# A nanobody against an HNH endonuclease

The target is an HNH endonuclease from Myxococcota, possibly one domain of a larger protein. Its binding site comprises a helical stretch, the loop that follows, and a segment near the N-terminus.

Target sequence: MSSRTRWLVLAVVATDTTFVRARYGDHEAFIGKCLHCGARLVVGLDGEPVSRATIEHVLPRAHGGTDALENLALACARCNSEKGVRHDSKPRFDGRLAEVVESLAKRRMERWAEPPESLREAHARYLARREPPKKRR

Starting nanobody: QVQLQESGGGLVQAGGSLRLSCAASGSTFSKFNLGWYRQAPGKLRELVAAINPNGFTSYADSVKGRFTISRDNAKNTVYLQMNSLKAEDTAVYYCNARRRSGGENENYWGQGTQVTVSS

This is the structural model for those sequences.
Amino acid sequence: MSSRTRWLVLAVVATDTTFVRARYGDHEAFIGKCLHCGARLVVGLDGEPVSRATIEHVLPRAHGGTDALENLALACARCNSEKGVRHDSKPRFDGRLAEVVESLAKRRMERWAEPPESLREAHARYLARREPPKKRR
Amino acid sequence: QVQLQESGGGLVQAGGSLRLSCAASGSTFSKFNLGWYRQAPGKLRELVAAINPNGFTSYADSVKGRFTISRDNAKNTVYLQMNSLKAEDTAVYYCNARRRSGGENENYWGQGTQVTVSS
Repeated sequence: MSSRTRWLVLAVVATDTTFVRARYGDHEAFIGKCLHCGARLVVGLDGEPVSRATIEHVLPRAHGGTDALENLALACARCNSEKGVRHDSKPRFDGRLAEVVESLAKRRMERWAEPPESLREAHARYLARREPPKKRR
Repeated sequence: QVQLQESGGGLVQAGGSLRLSCAASGSTFSKFNLGWYRQAPGKLRELVAAINPNGFTSYADSVKGRFTISRDNAKNTVYLQMNSLKAEDTAVYYCNARRRSGGENENYWGQGTQVTVSS
């Protein structure tokens, strides 16, 4: 996972009230919940997911979803696999997709934590580039 | 120590409009995630609309296009404009304010205001 992707994971963690810094074995991690199913997610303090969590758009980009932090969330591997293939590629916004998006949007807003201004500014710079920075190796 | 006071509820005919207001005392709203919830008899409380400090909004599908949430941080007030009201909108409506500060989640509720839509 790139450093830019790890940064974005940490930004999503910071804006989700289900994620708390807690003990995980001999070290600490951010422990929270999948936006879809509520399954436990574990993210290292450096932004590397210990559980195979990935970033997901609440409203898919194909249907006008943006990269605003409010439209981003963490989902477990199972839920991400089920949603990303069927719903993100559909040519129209049908009633079943609308119900899923509504449920996720409500849950994301219920979990919302306003981040520090510095994180808002960093995210704005990320958006202004319209693509990820180069990977560091 | 944040207190929330709703107003604007009442009895209205189907197809009519109401505007709910919720004013805060004890702290400013500017950093809060704000919302309106409702609970009908025998049902679970549900989120109707939410608005965050950045102006991002979310609506229940059943109210989308009919209800509008807005905030006026200078007046420390959040509003719910309800148009084209239906019998199904009859419920107690609650104002909610949430924020995370210093690692702690703060969550405040108003006492609720009754909205009754008659046919």

Residues are numbered sequentially along each chain, not by an antibody scheme. All structures and outcomes here are computed predictions, not assay results.

## CDR2 and CDR1 along the target's loop

Were the binder to take on serine in place of Asn54, in CDR2, predicted binding would improve. Asparagine rests against the target's Arg120, whereas the shorter serine hydrogen-bonds to the target's Glu70, plausibly a better polar fit. This design becomes the running best.

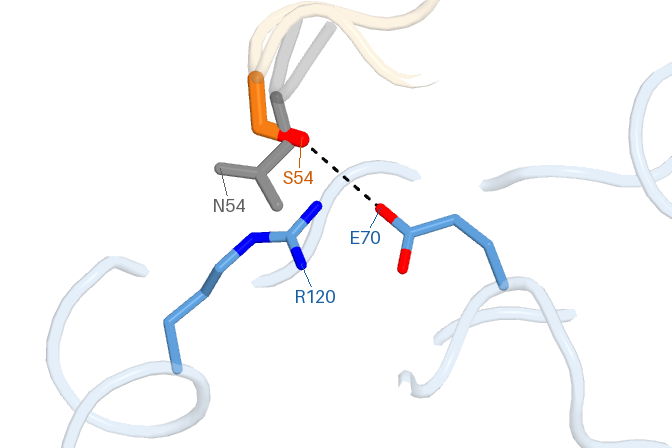
Serine in place of Asn54 near the target's Glu70 and Arg120, with the old side chain gray, the new one orange and target residues blue. Dashes in these pictures mark polar contacts in a single prediction; some don't hold up in repeat predictions, and the text doesn't count them.

With arginine in place of Lys31 (CDR1) and phenylalanine in place of Gly103 (CDR3), modelled binding weakens. Arg31 bonds to the backbone of the target's Glu114, which lysine only grazes, and the new ring meets the target's Val13, Ala14 and Phe30. The binder shifts, however, and its Asn52 and Phe56 lose contacts with the target's Glu70.

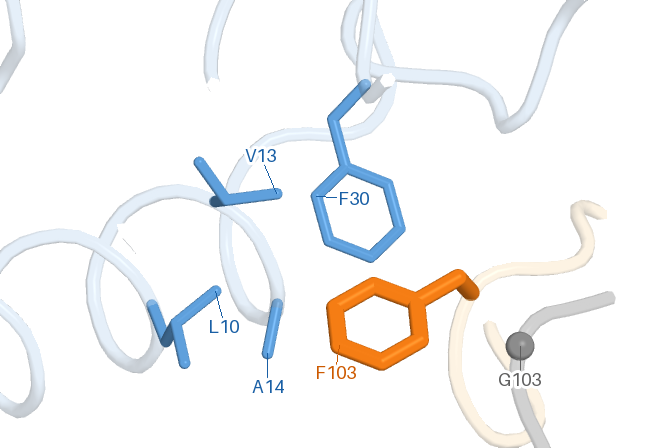
Phenylalanine in place of Gly103 near the target's Leu10, Val13, Ala14 and Phe30, with the old binder laid onto the new pose.

In the variant with only arginine in place of Lys31, the predicted hold on the target is about the same. A hydrogen bond to the backbone of the target's Pro115 brings no clear benefit, and the running best stands.

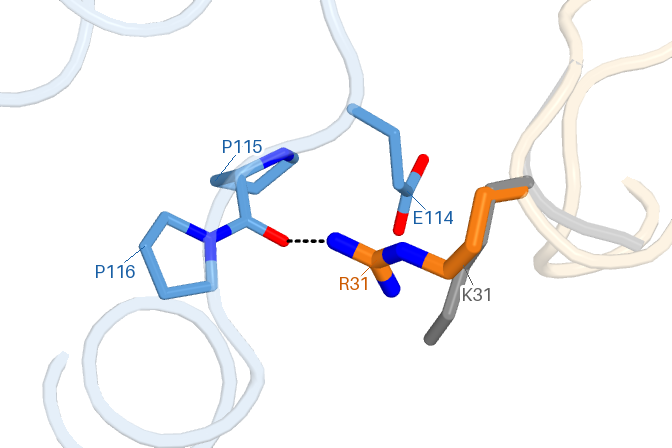
Arginine in place of Lys31 near the target's Glu114, Pro115 and Pro116.

Introducing leucine in place of Phe32 (CDR1) and glycine in place of Pro53 (CDR2) lowers predicted affinity. Leu32 just brushes the target's Glu114, and Gly53 replaces proline's packing on that residue with a backbone hydrogen bond. The binder's Ser54 switches from the target's Glu70 to Arg120. Glycine may loosen CDR2, though neither substitution is tested alone.

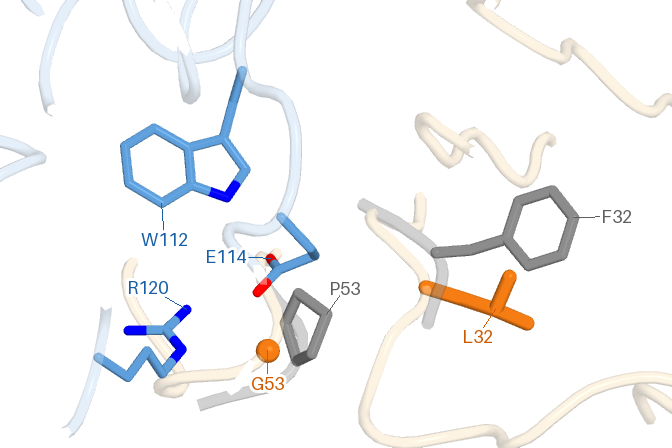
Glycine in place of Pro53 and leucine in place of Phe32, with the target's Trp112, Glu114 and Arg120.

Were the binder to take on arginine in place of Lys31 and isoleucine in place of Glu104 (CDR3), computed binding would improve. Arg31 only skims the target's Glu114 and Pro115, and position 104 has no lasting contact before or after, so contacts do not explain the gain. Since arginine alone is neutral, isoleucine or the pairing probably matters, perhaps by removing negative charge near an acidic site. Both enter the running best.

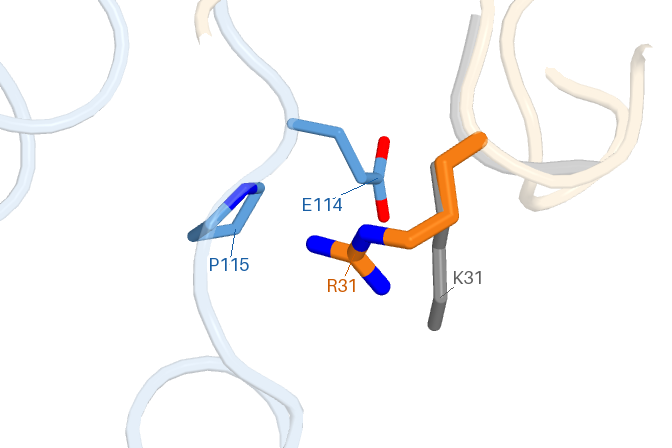
Arginine in place of Lys31 beside the target's Glu114 and Pro115.

## Backbone contacts and the Met109 patch

With histidine in place of Pro53 and tyrosine in place of Arg100 (CDR3), predicted binding weakens sharply, and no reliable pose emerges. In the running best, Pro53 lies against the target's Glu114, while Arg100 hydrogen-bonds to the backbone of the target's Asp16, Thr17 and Phe19. Tyrosine cannot reproduce arginine's fan of donors, though histidine may share the blame.

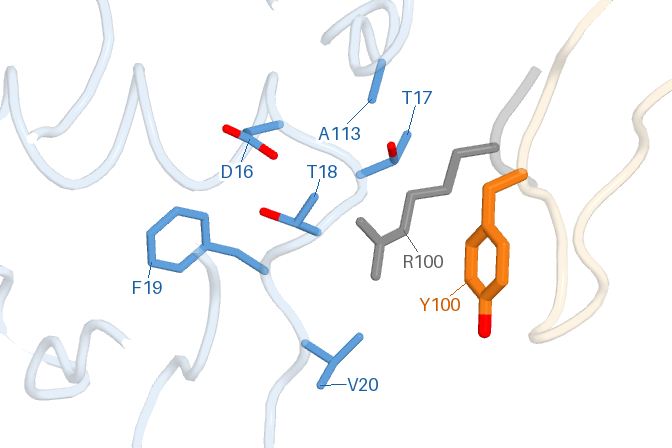
Tyrosine in place of Arg100, laid onto the earlier pose, with the target's Asp16 to Val20 and Ala113.

In the variant with leucine in place of Asn33, in CDR1, the modelled hold is far weaker. Asparagine bonds to the backbone of the target's Met109 and lies against Trp112; leucine touches both but offers no hydrogen bond. The binder's Tyr37 and Arg100 also lose bonds, to the target's Glu110 and Thr17 respectively. This spot, edged by polar backbone, seems to prefer a small polar side chain.

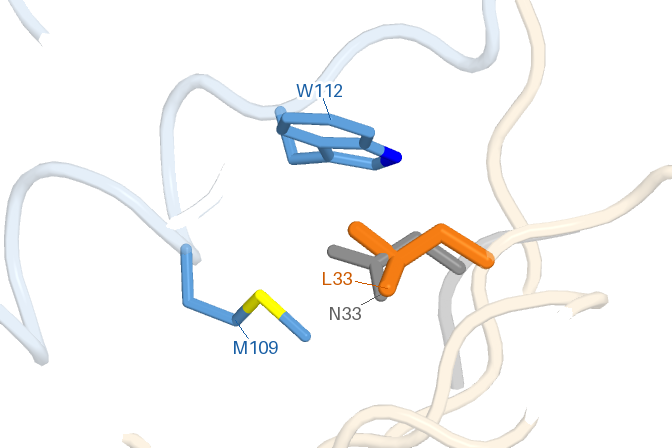
Leucine in place of Asn33 near the target's Met109 and Trp112.

Introducing isoleucine in place of Arg100 and histidine in place of Asn105, both in CDR3, greatly lowers predicted affinity. Both original residues bond to the target's backbone around Thr17, which isoleucine's side chain cannot do. Losing this anchorage is a plausible cause, but the variant has no dependable pose to inspect.

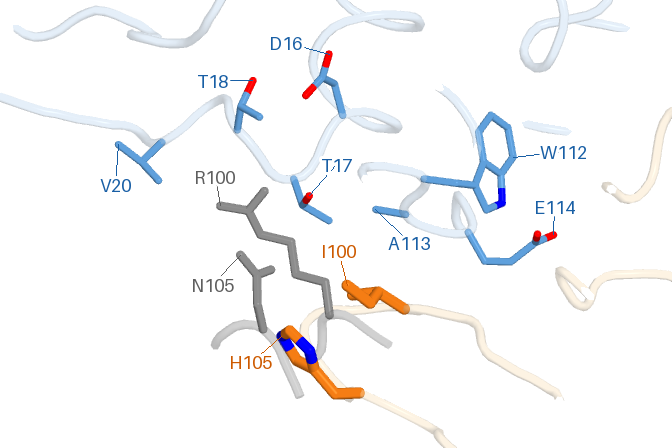
Isoleucine in place of Arg100 and histidine in place of Asn105, with the target's Asp16 to Thr18, Val20 and Trp112 to Glu114.

Were the binder to take on asparagine in place of Arg31 and proline in place of Phe56 (CDR2), predicted binding would fall steeply. Arg31 makes only glancing contact, whereas Phe56 covers the target's Glu70 and Met109. Proline removes that aromatic surface and constrains the backbone, making it the likelier cause, although the pose is too uncertain to tell.

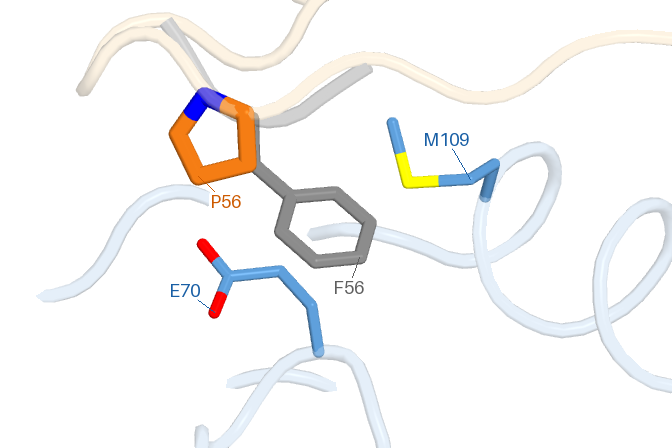
Proline in place of Phe56, laid onto the earlier pose, with the target's Glu70 and Met109.

With leucine in place of Phe32 and alanine in place of Ser58 (CDR2), computed binding improves. Position 32 has no steady contact either way. Serine scarcely reaches the target's Ala105 and Met109, while alanine settles against both, as suits a methyl group on a nonpolar patch. The binder's Asn33 also moves its hydrogen bonding from the target's Met109 to Trp112. Credit cannot be divided between the substitutions, and both join the running best.

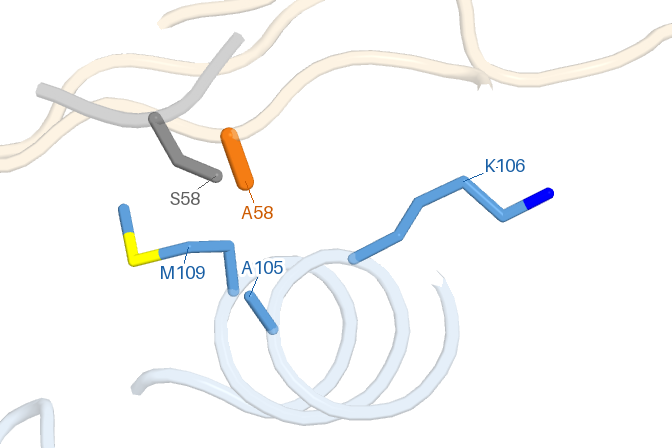
Alanine in place of Ser58 near the target's Ala105, Lys106 and Met109.

## The CDR3 tip and the Trp112 contact

In the variant with aspartate in place of Gly102 and phenylalanine in place of Gly103, the predicted hold is weaker. Neither glycine stays in touch with the target, nor does Asp102. Phe103 reaches the target's Val13, Ala14 and Phe30, but the binder's Ala58 leaves the target's Ala105. Replacing both glycines may strain CDR3.

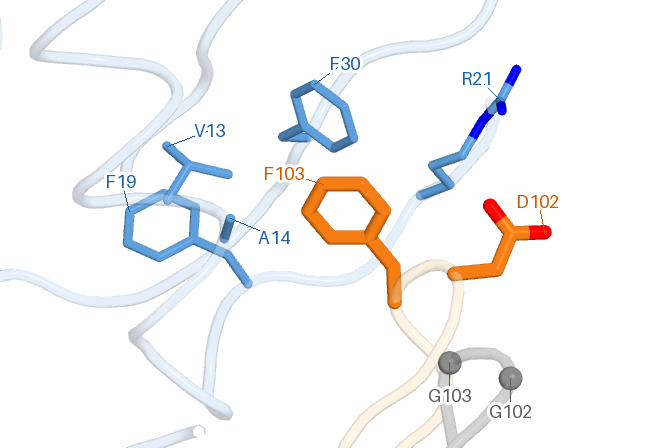
Aspartate and phenylalanine in place of Gly102 and Gly103, with the target's Val13, Ala14, Phe19, Arg21 and Phe30.

Introducing serine in place of Asn33 and asparagine in place of Pro53 leaves predicted affinity roughly level. Serine gives up the hydrogen bonds to the target's Trp112, while Asn53 trades packing on the target's Glu114 for a backbone bond. The binder's Ser54 regains the target's Glu70, perhaps compensating. Asn33's bonds therefore appear dispensable in this pairing, which is not carried forward.

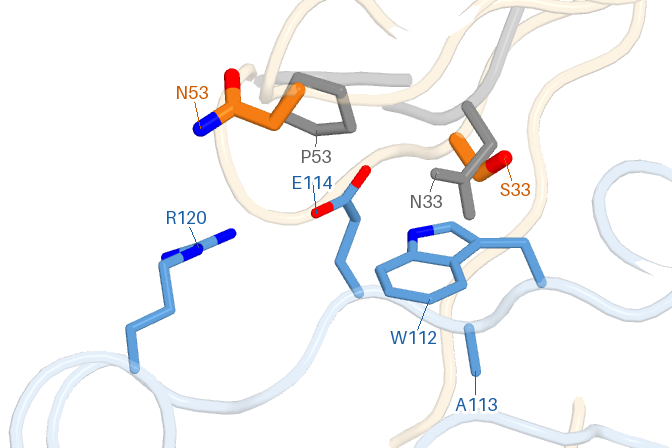
Serine in place of Asn33 and asparagine in place of Pro53, with the target's Trp112, Ala113, Glu114 and Arg120.

Were the binder to take on only phenylalanine in place of Gly103, modelled binding would weaken. The ring meets the target's Phe19 and Phe30 where glycine had no steady contact, so the contacts do not explain the loss. The loop may need glycine's conformational freedom.

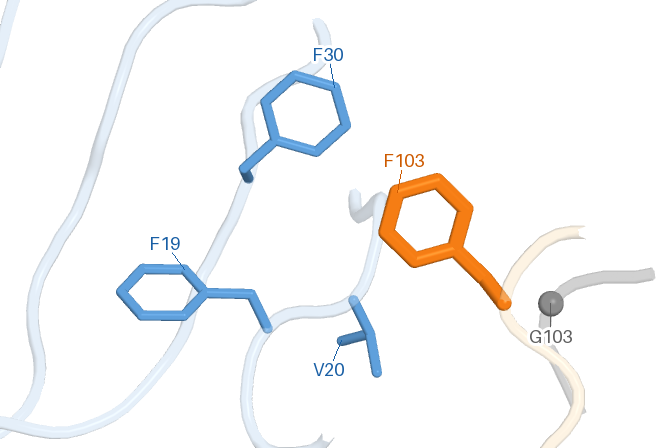
Phenylalanine in place of Gly103 near the target's Phe19, Val20 and Phe30.

With leucine in place of Asn33 and phenylalanine in place of Gly103, predicted binding weakens greatly. Leucine still lies against the target's Trp112 but without asparagine's hydrogen bonds, and Phe103 finds no lasting partner. The binder's Asn105 also loses its bond to the target's Thr17. The result agrees with each substitution's earlier showing alone.

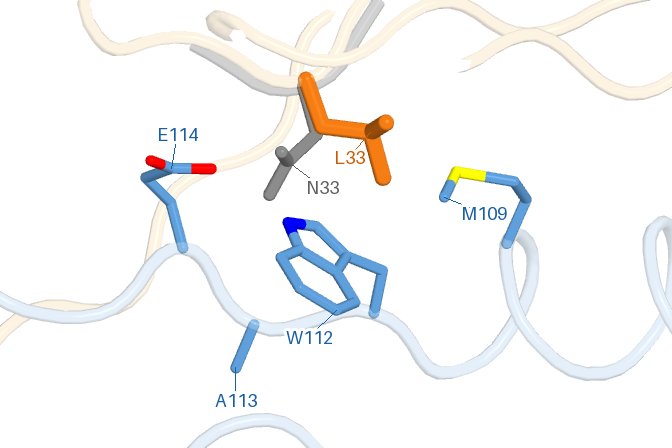
Leucine in place of Asn33 near the target's Met109, Trp112, Ala113 and Glu114.

## Flanking positions and charged patches

In the variant with methionine in place of Leu34 (CDR1) and isoleucine in place of Ser101 (CDR3), the computed hold is weaker. Neither position steadily touches the target, before or after. The binder's Asn33 swaps a bond to the target's Trp112 for one to the Met109 backbone, suggesting an indirect effect on loop shape.

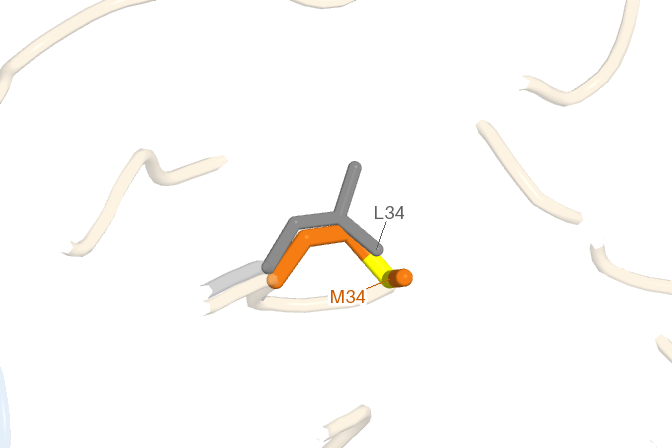
Methionine in place of Leu34, with no target residue close enough to draw.

Introducing tyrosine in place of Arg31 and serine in place of Asn105 sharply lowers predicted affinity, leaving no trustworthy pose. In the running best, Arg31 now forms salt bridges with the target's Glu114 and Glu117, and Asn105 bonds to the target's Thr17 backbone. Tyrosine lacks the charge and serine may lack the reach; either could matter.

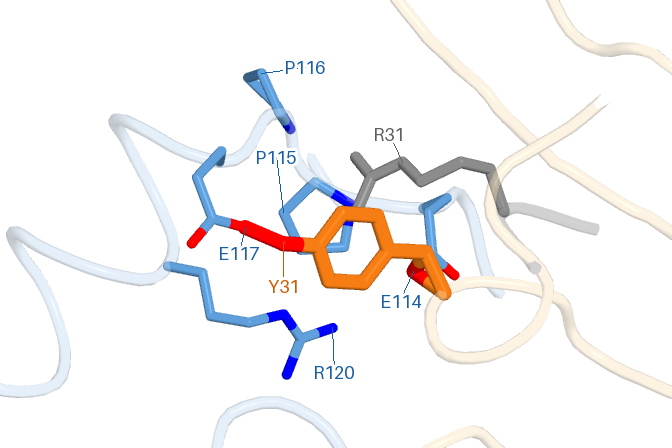
Tyrosine in place of Arg31 near the target's Glu114 to Glu117 and Arg120.

Were the binder to take on lysine in place of Pro53 and glutamate in place of Ala58, predicted binding would drop heavily. Long, charged side chains replace compact ones that rest on the target's Glu114 and on its Ala105 and Met109, respectively. Glutamate seems ill suited to that nonpolar patch, but without a credible pose this remains an inference.

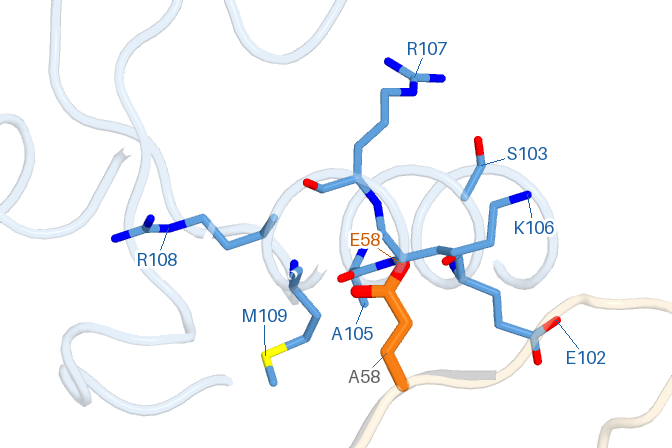
Glutamate in place of Ala58, laid onto the earlier pose, with the target's Glu102, Ser103 and Ala105 to Met109.

## The interface as a whole

The best design overall carries Arg31, Leu32, Ser54, Ala58 and Ile104. It is predicted to bind far better than the starting nanobody, with a confidently modelled interface.

Final nanobody: QVQLQESGGGLVQAGGSLRLSCAASGSTFSRLNLGWYRQAPGKLRELVAAINPSGFTAYADSVKGRFTISRDNAKNTVYLQMNSLKAEDTAVYYCNARRRSGGINENYWGQGTQVTVSS

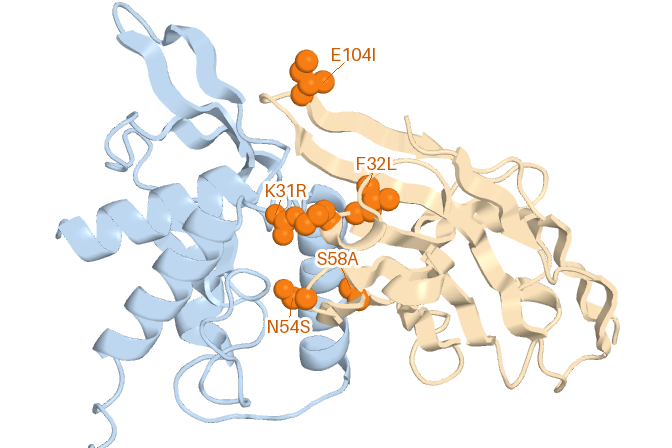
The final complex, with the target pale blue, the binder pale orange and side chains that differ from the start as orange spheres.

The predictions favor close nonpolar cover of the target's Met109 and Ala105, supplied by the binder's Ala50, Phe56 and Ala58, with framework Leu47 against the target's Lys106 and Glu110. Around this core they favor small polar residues: binder Asn33 at the target's Trp112, and binder Asn52 and Ser54 near the target's Glu70 and Arg120. The binder's Arg98, Arg100 and Asn105 donate hydrogen bonds to exposed target backbone, and its Arg31 complements the target's Glu114 and Glu117, though lysine does about as well where directly compared.

The clearest substitutions to avoid in the binder are leucine at 33 and phenylalanine at 103, each unfavorable alone despite making nonpolar contacts. On the weaker evidence of paired substitutions, the predictions also argue against replacing the binder's Phe56, Arg100 or Asn105, placing bulky residues at 53, or putting a charge at 58.